# Designing a nanobody against a LIM domain-containing protein

The target is a LIM zinc-binding domain-containing protein from Verrucomicrobiaceae, possibly just one domain of it.

Target sequence: MSENSQPEPGVPIPREFHSEYEERPFQTCSRCGEALSTFASYQINKAFRKGECVFEYCFCEPCRDALLEEFSEESKANLMRHQNEHMRQDATSISACAFCGVKREVVPDQDFVITMLGAGLRMLDSLMICETCQLEMHELLSQKTRDVRRKFFEDLPGVPPDWEVWSPEEMEQHKHLKTTKTPDTKPVVKPTFTAKSDGRHQSEDGCMELIWAD

Starting nanobody: QVKLEESGGGSVQTGGSLRLTCAASGRILRSYAIGWFRQAPGKEREFVSGITRNGGYAGYADSVKGRFTISRDNAKNTVDLQMNSLKPEDTAIYYCAADFGFSFWKSESFIGYWGQGTQVTVSS

Modelled complex:
């Protein structure tokens, strides 16, 4: 109770940010497989379509840095300008879109992304971006940056990609990140990119994930 | 865009204190995680301290833990770095930096805006 006694920062990680695949909080980086406890912070991202999580990952600080360092200067400048012009001052939770303010429970198709900054077993900050705002942010990226992101996520092991968010050609890359076997209720079949027949998805690069994320 | 200016630098004796202030103009600083970096002569710029957008978490380099305290004042649109028990090794140009996302990072590749820097000199 003392003002000089700093409580552990943040709050317990909410259920929305637990791994759907593991049915528990994330414990390792999705890219490098290292334990999250060895890093000062990490970022969890989840994409939802029609209310279901269709893509999730957790990046430790070095892996996120590696991705962002490959972005074109044009993309970095455009994203920073967009944040400067449009990010809401009250964007500190997943209850409403960080840019337009639409409430998560009333997003039309329930298509949105959420992200959090974590340390240890605590969530330090979070936000949500609705599909419309995510698409607007995607348009800010140069083709080089779109290619970098696509390739980076195609290399994530252990989660069969939805064509909309990644290409399946390069998913078999990292043994350390293969998920431990769980009950046969594993959520996904590896997608084969047999083509497009309905056009519900945004573009062939499948940008349904949080573009803004660190 | 965001324009960052540092103030509060100067010369001080070992064991002394200084308070650096990062002020933004043209934009609300609250939208950014804010970090302090420093660069001593002949060395690479290094992370000193950072604070999240909402102020819920602050981080420190090992070399300054317990001596430096970062805080933000959204009403004044400023972020301060209180530096106590200063040592000659703390002599450097100190830069305020605005992080590209909602959290601070040690890598410069996430920094969207830098201040011009303010000199801190600690004499023995």
């Amino acid at each position: 109770m003392s003002e000089n006694s700093q409580p552990e920062p943040g709050v317990p990680i909410p259920r929305e940010f637990h791994s759907e695949y593991e049915e528990r909080p994330f414990q390792t980086c999705s890219r490098c497989g290292e334990a999250l406890s060895t890093f000062a912070s990490y970022q969890i991202n989840k994409a939802f379509r029609k209310g279901e999580c269709v893509f999730e990952y957790c990046f430790c600080e070095p892996c996120r840095d590696a991705l962002l360092e490959e972005f074109s200067e044009e993309s970095k400048a455009n994203l920073m300008r967009h944040q400067n012009e449009h990010m809401r001052q009250d964007a500190t939770s997943i209850s409403a879109c960080a840019f337009c303010g639409v409430k998560r429970e009333v997003v039309p198709d329930q298509d949105f992304v959420i992200t959090m900054l974590g340390a240890g077993l605590r969530m330090l900050d979070s936000l949500m971006i609705c599909e419309t705002c995510q698409l607007e942010m995607h348009e800010l990226l140069s083709q080089k940056t779109r290619d970098v992101r696509r390739k980076f996520f195609e290399d994530l092991p252990g989660v069969p990609p939805d064509w909309e968010v990644w290409s399946p050609e390069e998913m078999e890359q990292h043994k350390h990140l293969k998920t431990t076997k769980t009950p046969d209720t594993k959520p996904v079949v590896k997608p084969t990119f047999t083509a497009k027949s309905d056009g519900r998805h945004q573009s062939e690069d499948g940008c349904m994930e949080l573009i803004w994320a660190d | 865009q965001v324009k960052l200016e540092e103030s509060g630098g100067g010369s001080v004796q070992t064991g002394g204190s200084l308070r650096l202030t990062c002020a933004a103009s043209g934009r609300i600083l609250r939208s950014y995680a804010i970090g302090w970096f420093r660069q001593a002569p002949g060395k690479e710029r290094e992370f000193v301290s950072g604070i999240t957008r909402n102020g819920g978490y602050a981080g420190y380099a090992d070399s300054v833990k317990g001596r430096f305290t970062i805080s933000r004042d959204n009403a004044k649109n400023t972020v301060d770095l209180q530096m106590n028990s200063l040592k000659p090794e703390d002599t450097a140009i100190y830069y305020c930096a605005a992080d590209f996302g909602f959290s601070f990072w040690k890598s410069e590749s996430f920094i969207g805006y830098w201040g011009q820097g303010t000199q801190v000199t600690v004499s023995s």

The site combines helical target residues between E61 and H86, strand residues including T115–L117 and L124–L127, and loop residues such as Q89 and A91. Numbering is sequential along each chain, not by an antibody scheme.

All structures and outcomes here are computed, and none is measured. Each round mutates the nanobody's parent sequence, meaning the best design so far, and is judged against it.

## Round 1: Y32F + W105S

Problem: In CDR1, Y32 lies against target M80, Q83 and N84, while W105 in CDR3 grazes target E61. What follows from trimming both?

Solution: The predicted gain is large, and both mutations carry forward. F32 keeps the same partners, and S105 brushes target R64. The hydroxyl or the bulky indole may have been a burden, but their effects cannot be separated.

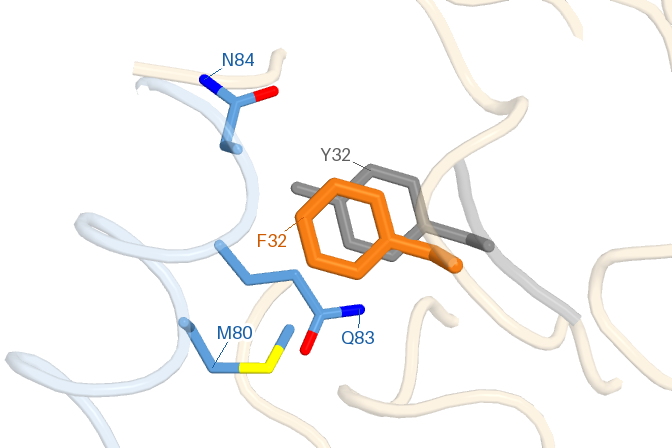
Y32F beside target M80, Q83 and N84, with the old side chain gray, the new one orange and target residues blue. The close-ups each come from a single predicted structure, whose polar contacts are dashed; the text counts only contacts that most of the models share.

## Round 2: F110L

Problem: F110 in CDR3 rests on target D65, L68 and K76. How does leucine compare?

Solution: It scores above the parent and is kept. L110 meets target D65, L68 and E69, and binder F100 picks up target W212. A smaller hydrophobic group probably fits this helical surface more easily.

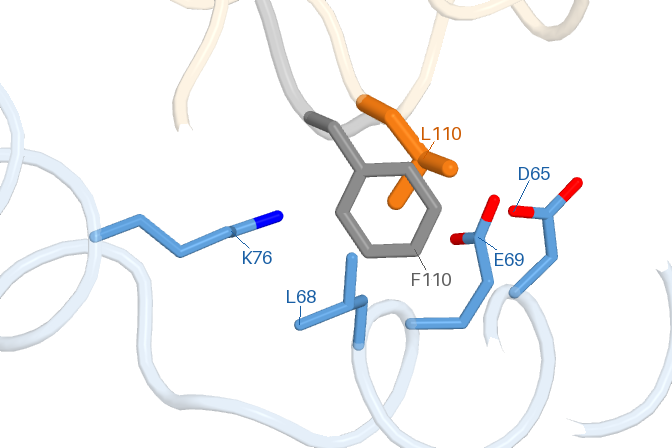
F110L with target D65, L68, E69 and K76.

## Round 3: R53H

Problem: R53 in CDR2 forms a salt bridge with target D125, hydrogen-bonds to the A91 backbone and touches L127 and W212. Can histidine substitute?

Solution: The result is a predicted loss, so arginine stays. H53 retains only a hydrogen bond to target D125, probably because it is shorter and mostly uncharged.

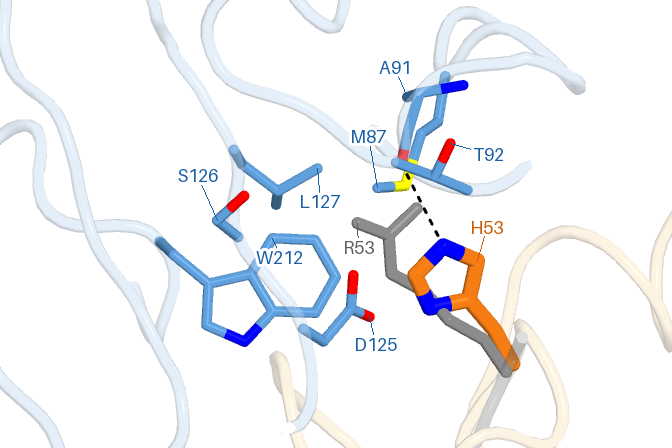
R53H with target A91, D125, L127 and W212.

## Round 4: G56N + S107K

Problem: G56 in CDR2 hardly reaches target P9, and S107 in CDR3 hydrogen-bonds to target E69. What do longer side chains do?

Solution: Together they bring a predicted gain and enter the parent sequence. N56 leans on target L124 and hydrogen-bonds to its backbone, while K107 forms a salt bridge with target E69. Either could be responsible.

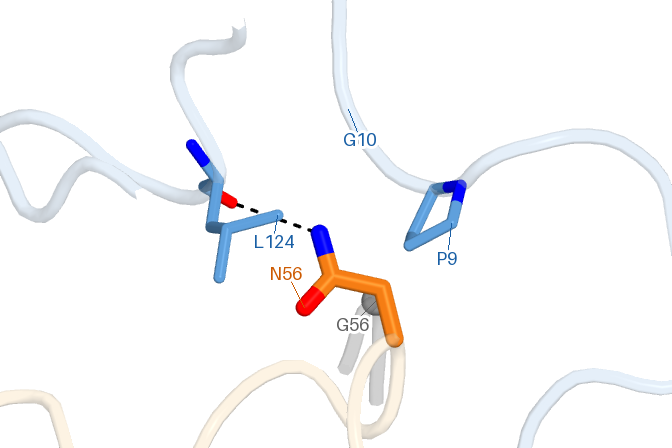
G56N with target P9, G10 and L124.

## Round 5: I28T

Problem: I28 in CDR1 hydrogen-bonds through its backbone to target N84. Does threonine change anything?

Solution: The prediction is level, and I28 remains. T28 rests on target Q89 instead, apparently an even trade.

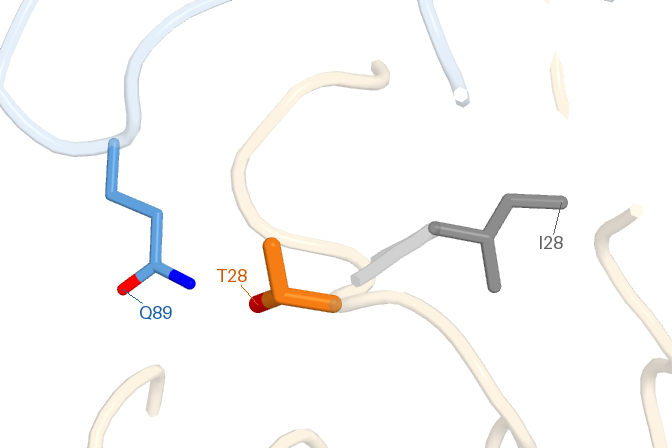
I28T near target Q89, with the old binder superposed on the new pose.

## Round 6: Y113I

Problem: Y113 in CDR3 sits against target M80. What happens without its ring?

Solution: The variant scores about the same and is not adopted. I113 also touches target M80, suggesting that either hydrophobic surface serves.

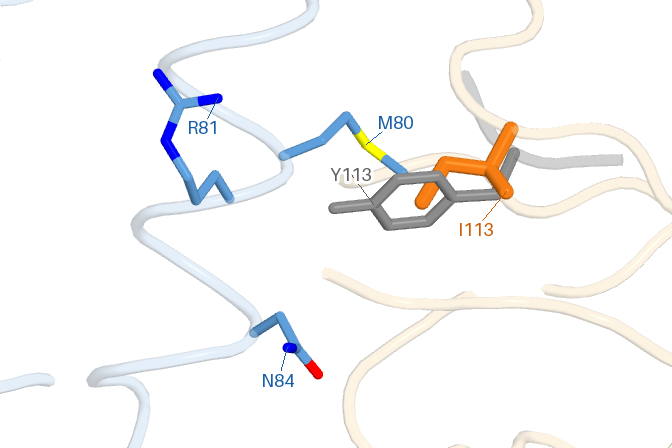
Y113I with target M80, R81 and N84.

## Round 7: R53P

Problem: Binder R53 links target D125 and the A91 backbone. How does proline fare there?

Solution: It scores below the parent and is dropped. P53 makes no lasting target contact, though binder N54 now touches D125. Losing arginine's charge and reach likely explains the result.

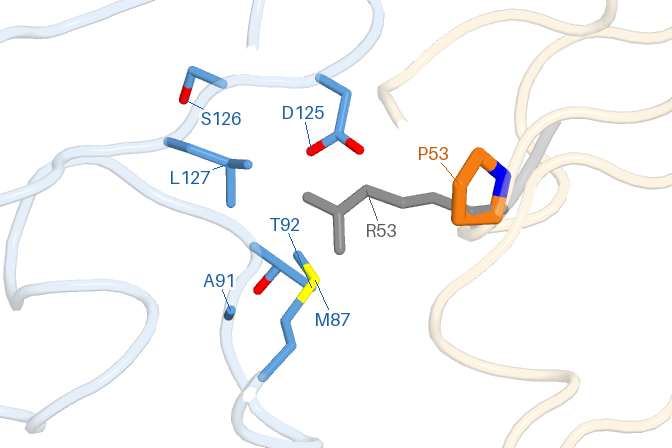
R53P with target A91, D125 and L127.

## Round 8: F102W

Problem: F102 in CDR3 covers target strand residues T115–L117 and D125–L127. What does a larger ring do?

Solution: The predicted outcome is essentially unchanged, so the parent stands. W102 keeps those partners and adds target W212, showing that extra contact need not improve a design.

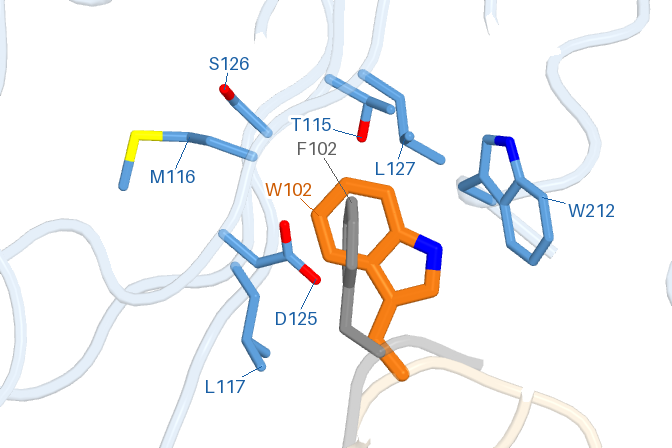
F102W with target T115–L117, D125–L127 and W212.

## Round 9: A58N + S103D

Problem: A58 in CDR2 has no stable target partner, and S103 in CDR3 touches target L117. What comes of adding an amide and an acid?

Solution: A predicted loss follows, and neither is kept. N58 still has no partner. D103 keeps target L117 and hydrogen-bonds to S41, but lies near E61. Repulsion between the acids is plausible, though N58 may contribute.

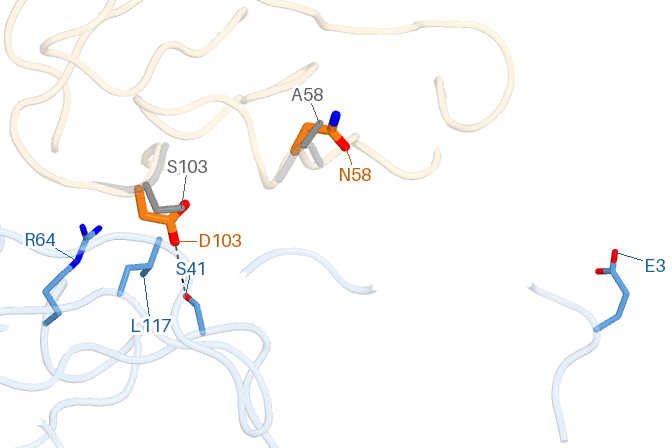
S103D + A58N with target E3, S41, R64 and L117.

## Round 10: S31G

Problem: S31 in CDR1 makes a backbone hydrogen bond to target Q83. Does its side chain matter?

Solution: Glycine scores level with the parent, which is retained. G31 makes the same bond, which needs no side chain.

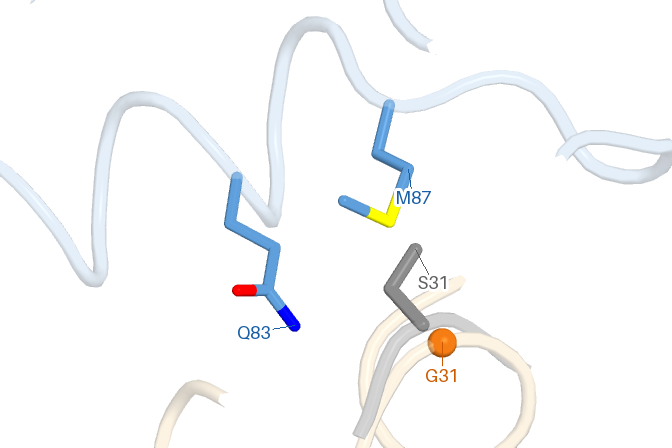
S31G with target Q83 and M87.

## Round 11: R53H

Problem: Binder R53 still holds target D125 and the A91 backbone. How does histidine perform now that the parent carries N56 and K107?

Solution: Again it brings a predicted loss and is discarded. H53 hydrogen-bonds to both target partners this time, which points to the missing salt bridge, although other contacts also shift.

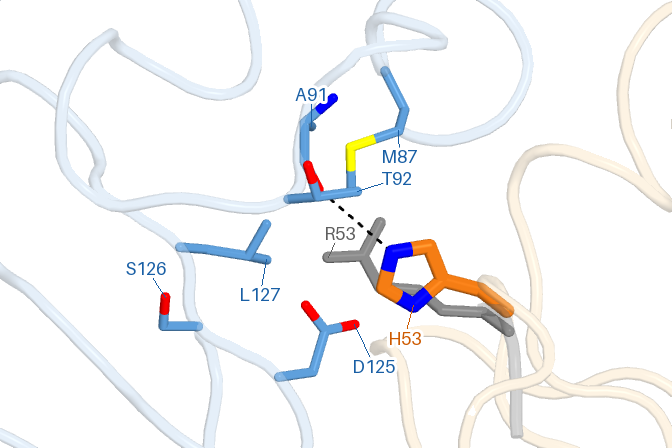
R53H with target A91, D125 and L127.

## Round 12: F102I

Problem: Binder F102 spans target T115–L117 and D125–L127. How does a branched aliphatic side chain compare?

Solution: Isoleucine gives a predicted gain and joins the parent sequence. I102 touches target M116, L117, D125 and L127, and neighbouring binder G101 gains a backbone hydrogen bond to target Q83. The compact side chain may let the loop settle better than either ring does.

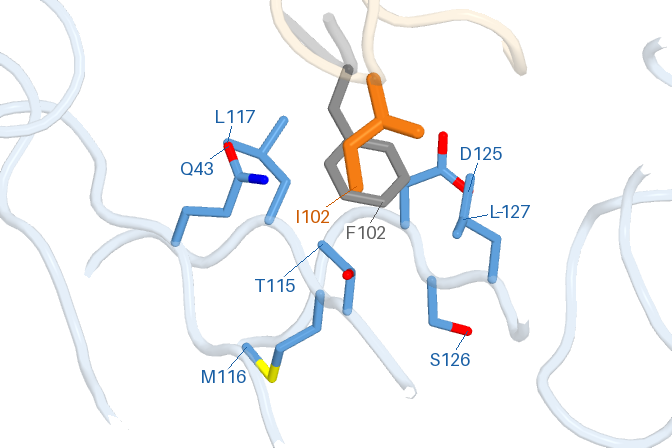
F102I with target Q43, T115–L117 and D125–L127.

## Round 13: S31V + F32M + D99M

Problem: In CDR1, S31 contacts target Q83 and M87, and F32 contacts target M80, Q83 and N84. D99 in CDR3 skims target M80. What happens when all three change?

Solution: The combination scores above the parent and replaces it. V31 adds target Q89, M32 keeps the same partners, and M99 lightly touches target L68 and M80. More nonpolar surface near the target's methionines may help, but no single mutation can be credited.

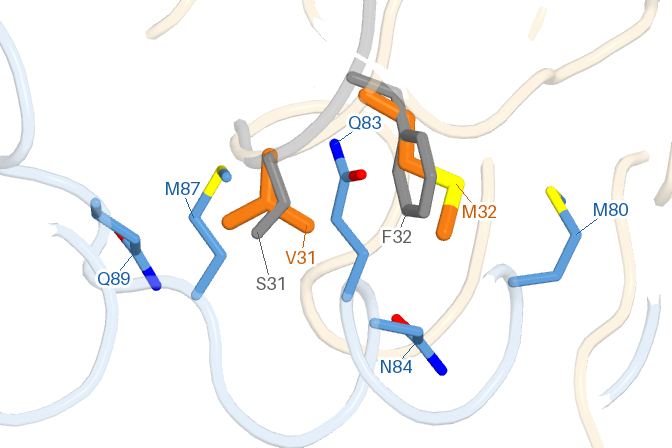
F32M + S31V with target M80, Q83, N84, M87 and Q89.

## Round 14: S105D

Problem: Binder S105 now hydrogen-bonds to target D65, next to R64. How does aspartate fare?

Solution: The predicted loss is large, and serine stays. D105 forms a salt bridge with target R64 but sits near D65, while binder K107 loses target D65 and binder S109 loses its bond to target E69. Repulsion from this acidic helix probably outweighs the new bridge.

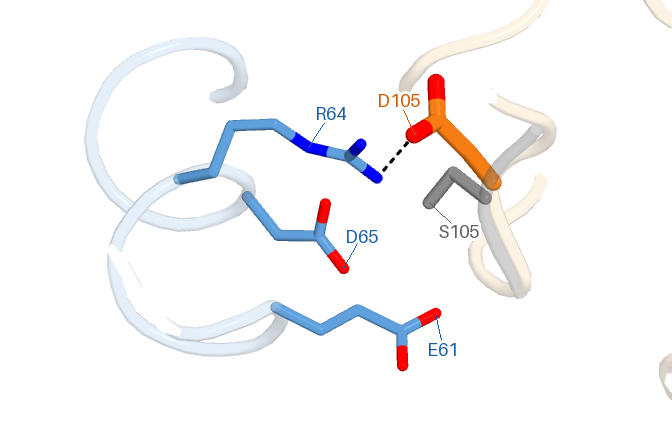
S105D with target E61, R64 and D65.

## Round 15: S109P

Problem: S109 in CDR3 hydrogen-bonds to target E69 and, through its backbone, to K76. What does proline do?

Solution: This variant scores below the parent and is set aside. P109 has no persistent target contact, and binder N56 lets go of target L124. Proline lacks serine's hydroxyl and restricts the backbone, which may unseat the loop.

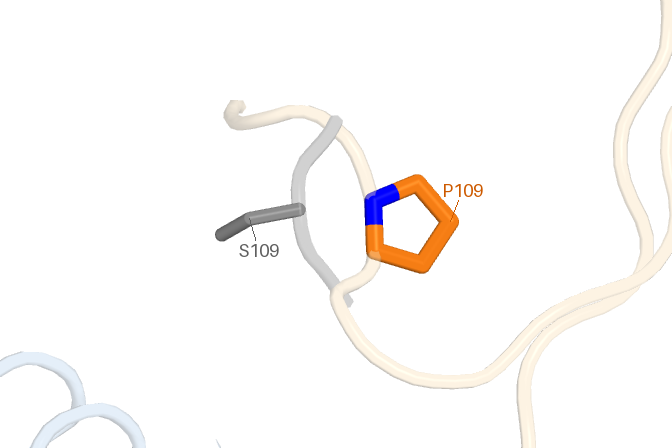
S109P, with the old binder superposed on the new pose and no target residue near enough to draw.

## Round 16: L110Q

Problem: Binder L110 lies on target D65, L68 and E69. Does a polar amide suit this partly acidic patch?

Solution: Glutamine produces a predicted loss, so leucine remains. Q110 touches only target L68. Taken with round 2, this suggests a preference for a medium-sized hydrophobic side chain.

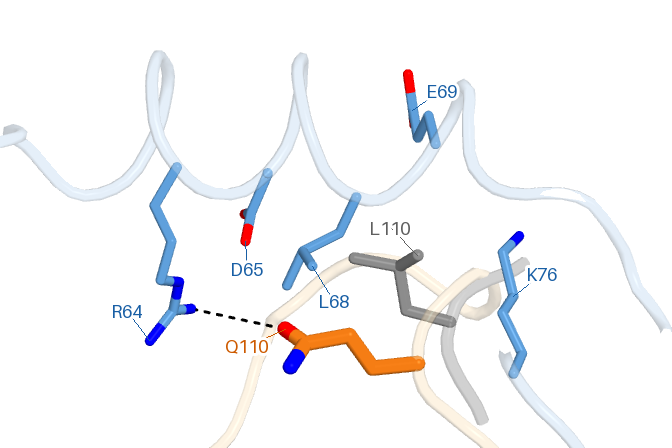
L110Q with target R64, D65, L68, E69 and K76.

## Round 17: F100L + I102F + K107S

Problem: In CDR3, F100 contacts target L68, K76, L79 and M80, I102 covers the target strands, and K107 rests on target D65 and E69. What follows from shrinking the first and reverting the others?

Solution: The trio scores below the parent and is not carried forward. L100 loses target L68 and K76, F102 loses D125 and S126, and S107 hydrogen-bonds to E69. The reversion at 102 is a likely contributor given round 12, but all three may matter.

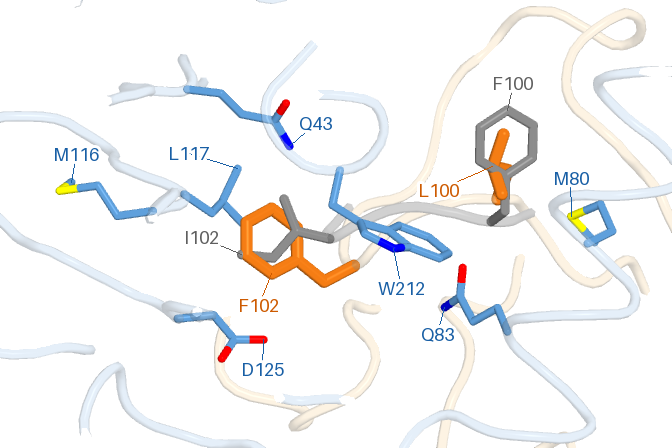
I102F + F100L with target Q43, M80, Q83, M116, L117, D125 and W212.

## Round 18: R30T

Problem: R30 in CDR1 leans on target Q89. What does threonine change?

Solution: There is no clear predicted change, and R30 stays. T30 keeps target Q89 and adds a hydrogen bond to it, while binder V31 loses that contact, perhaps cancelling any benefit.

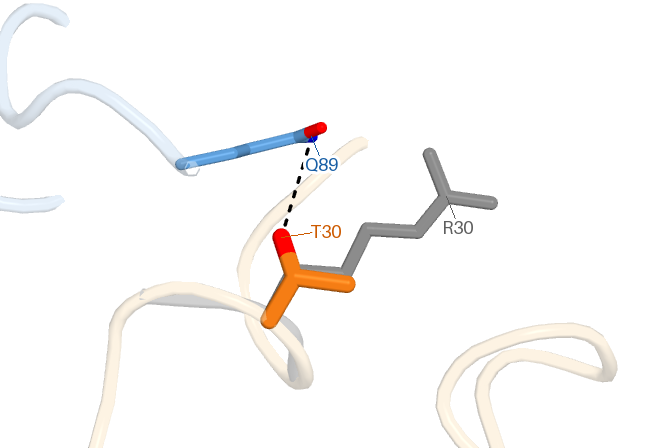
R30T with target Q89.

## The resulting design

The best design comes from round 13 and carries S31V + Y32M + G56N + D99M + F102I + W105S + S107K + F110L. It scores far above the start, with a confidently predicted interface.

Final sequence: QVKLEESGGGSVQTGGSLRLTCAASGRILRVMAIGWFRQAPGKEREFVSGITRNGNYAGYADSVKGRFTISRDNAKNTVDLQMNSLKPEDTAIYYCAAMFGISFSKKESLIGYWGQGTQVTVSS

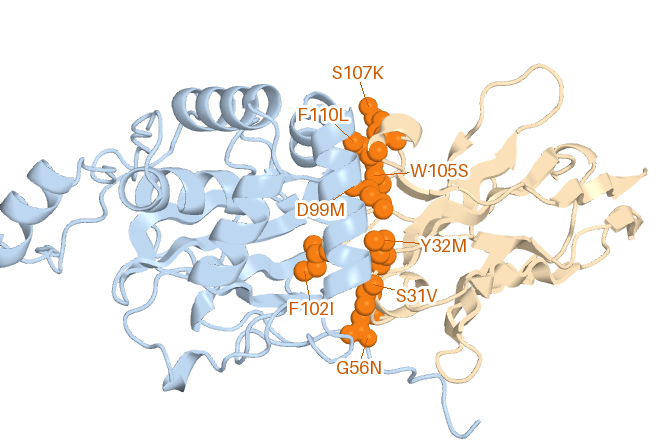
The whole final complex, with the target pale blue, the binder pale orange and side chains that differ from the start as orange spheres.

## What this target wants

The predictions favor arginine at binder position 53, pairing with target D125, and medium-sized aliphatic side chains in CDR3: I102 on the target strands and L110 on target L68. Small polar S105 and S109 supply hydrogen bonds to target D65 and E69.

Binder F100 and M32 cover the target helix around M80, N56 bonds to the target L124 backbone, and K107 lies along target D65 and E69. These belong to the favored design, but none is tested alone. Binder positions 28, 30, 31 and 113 tolerate the single substitutions tried.

The predictions argue against histidine or proline at binder position 53, proline at 109 and glutamine at 110, and show no benefit from a larger ring at 102. Above all, they disfavor an acid facing the target's acidic helix, clearly at binder position 105 and possibly at 103.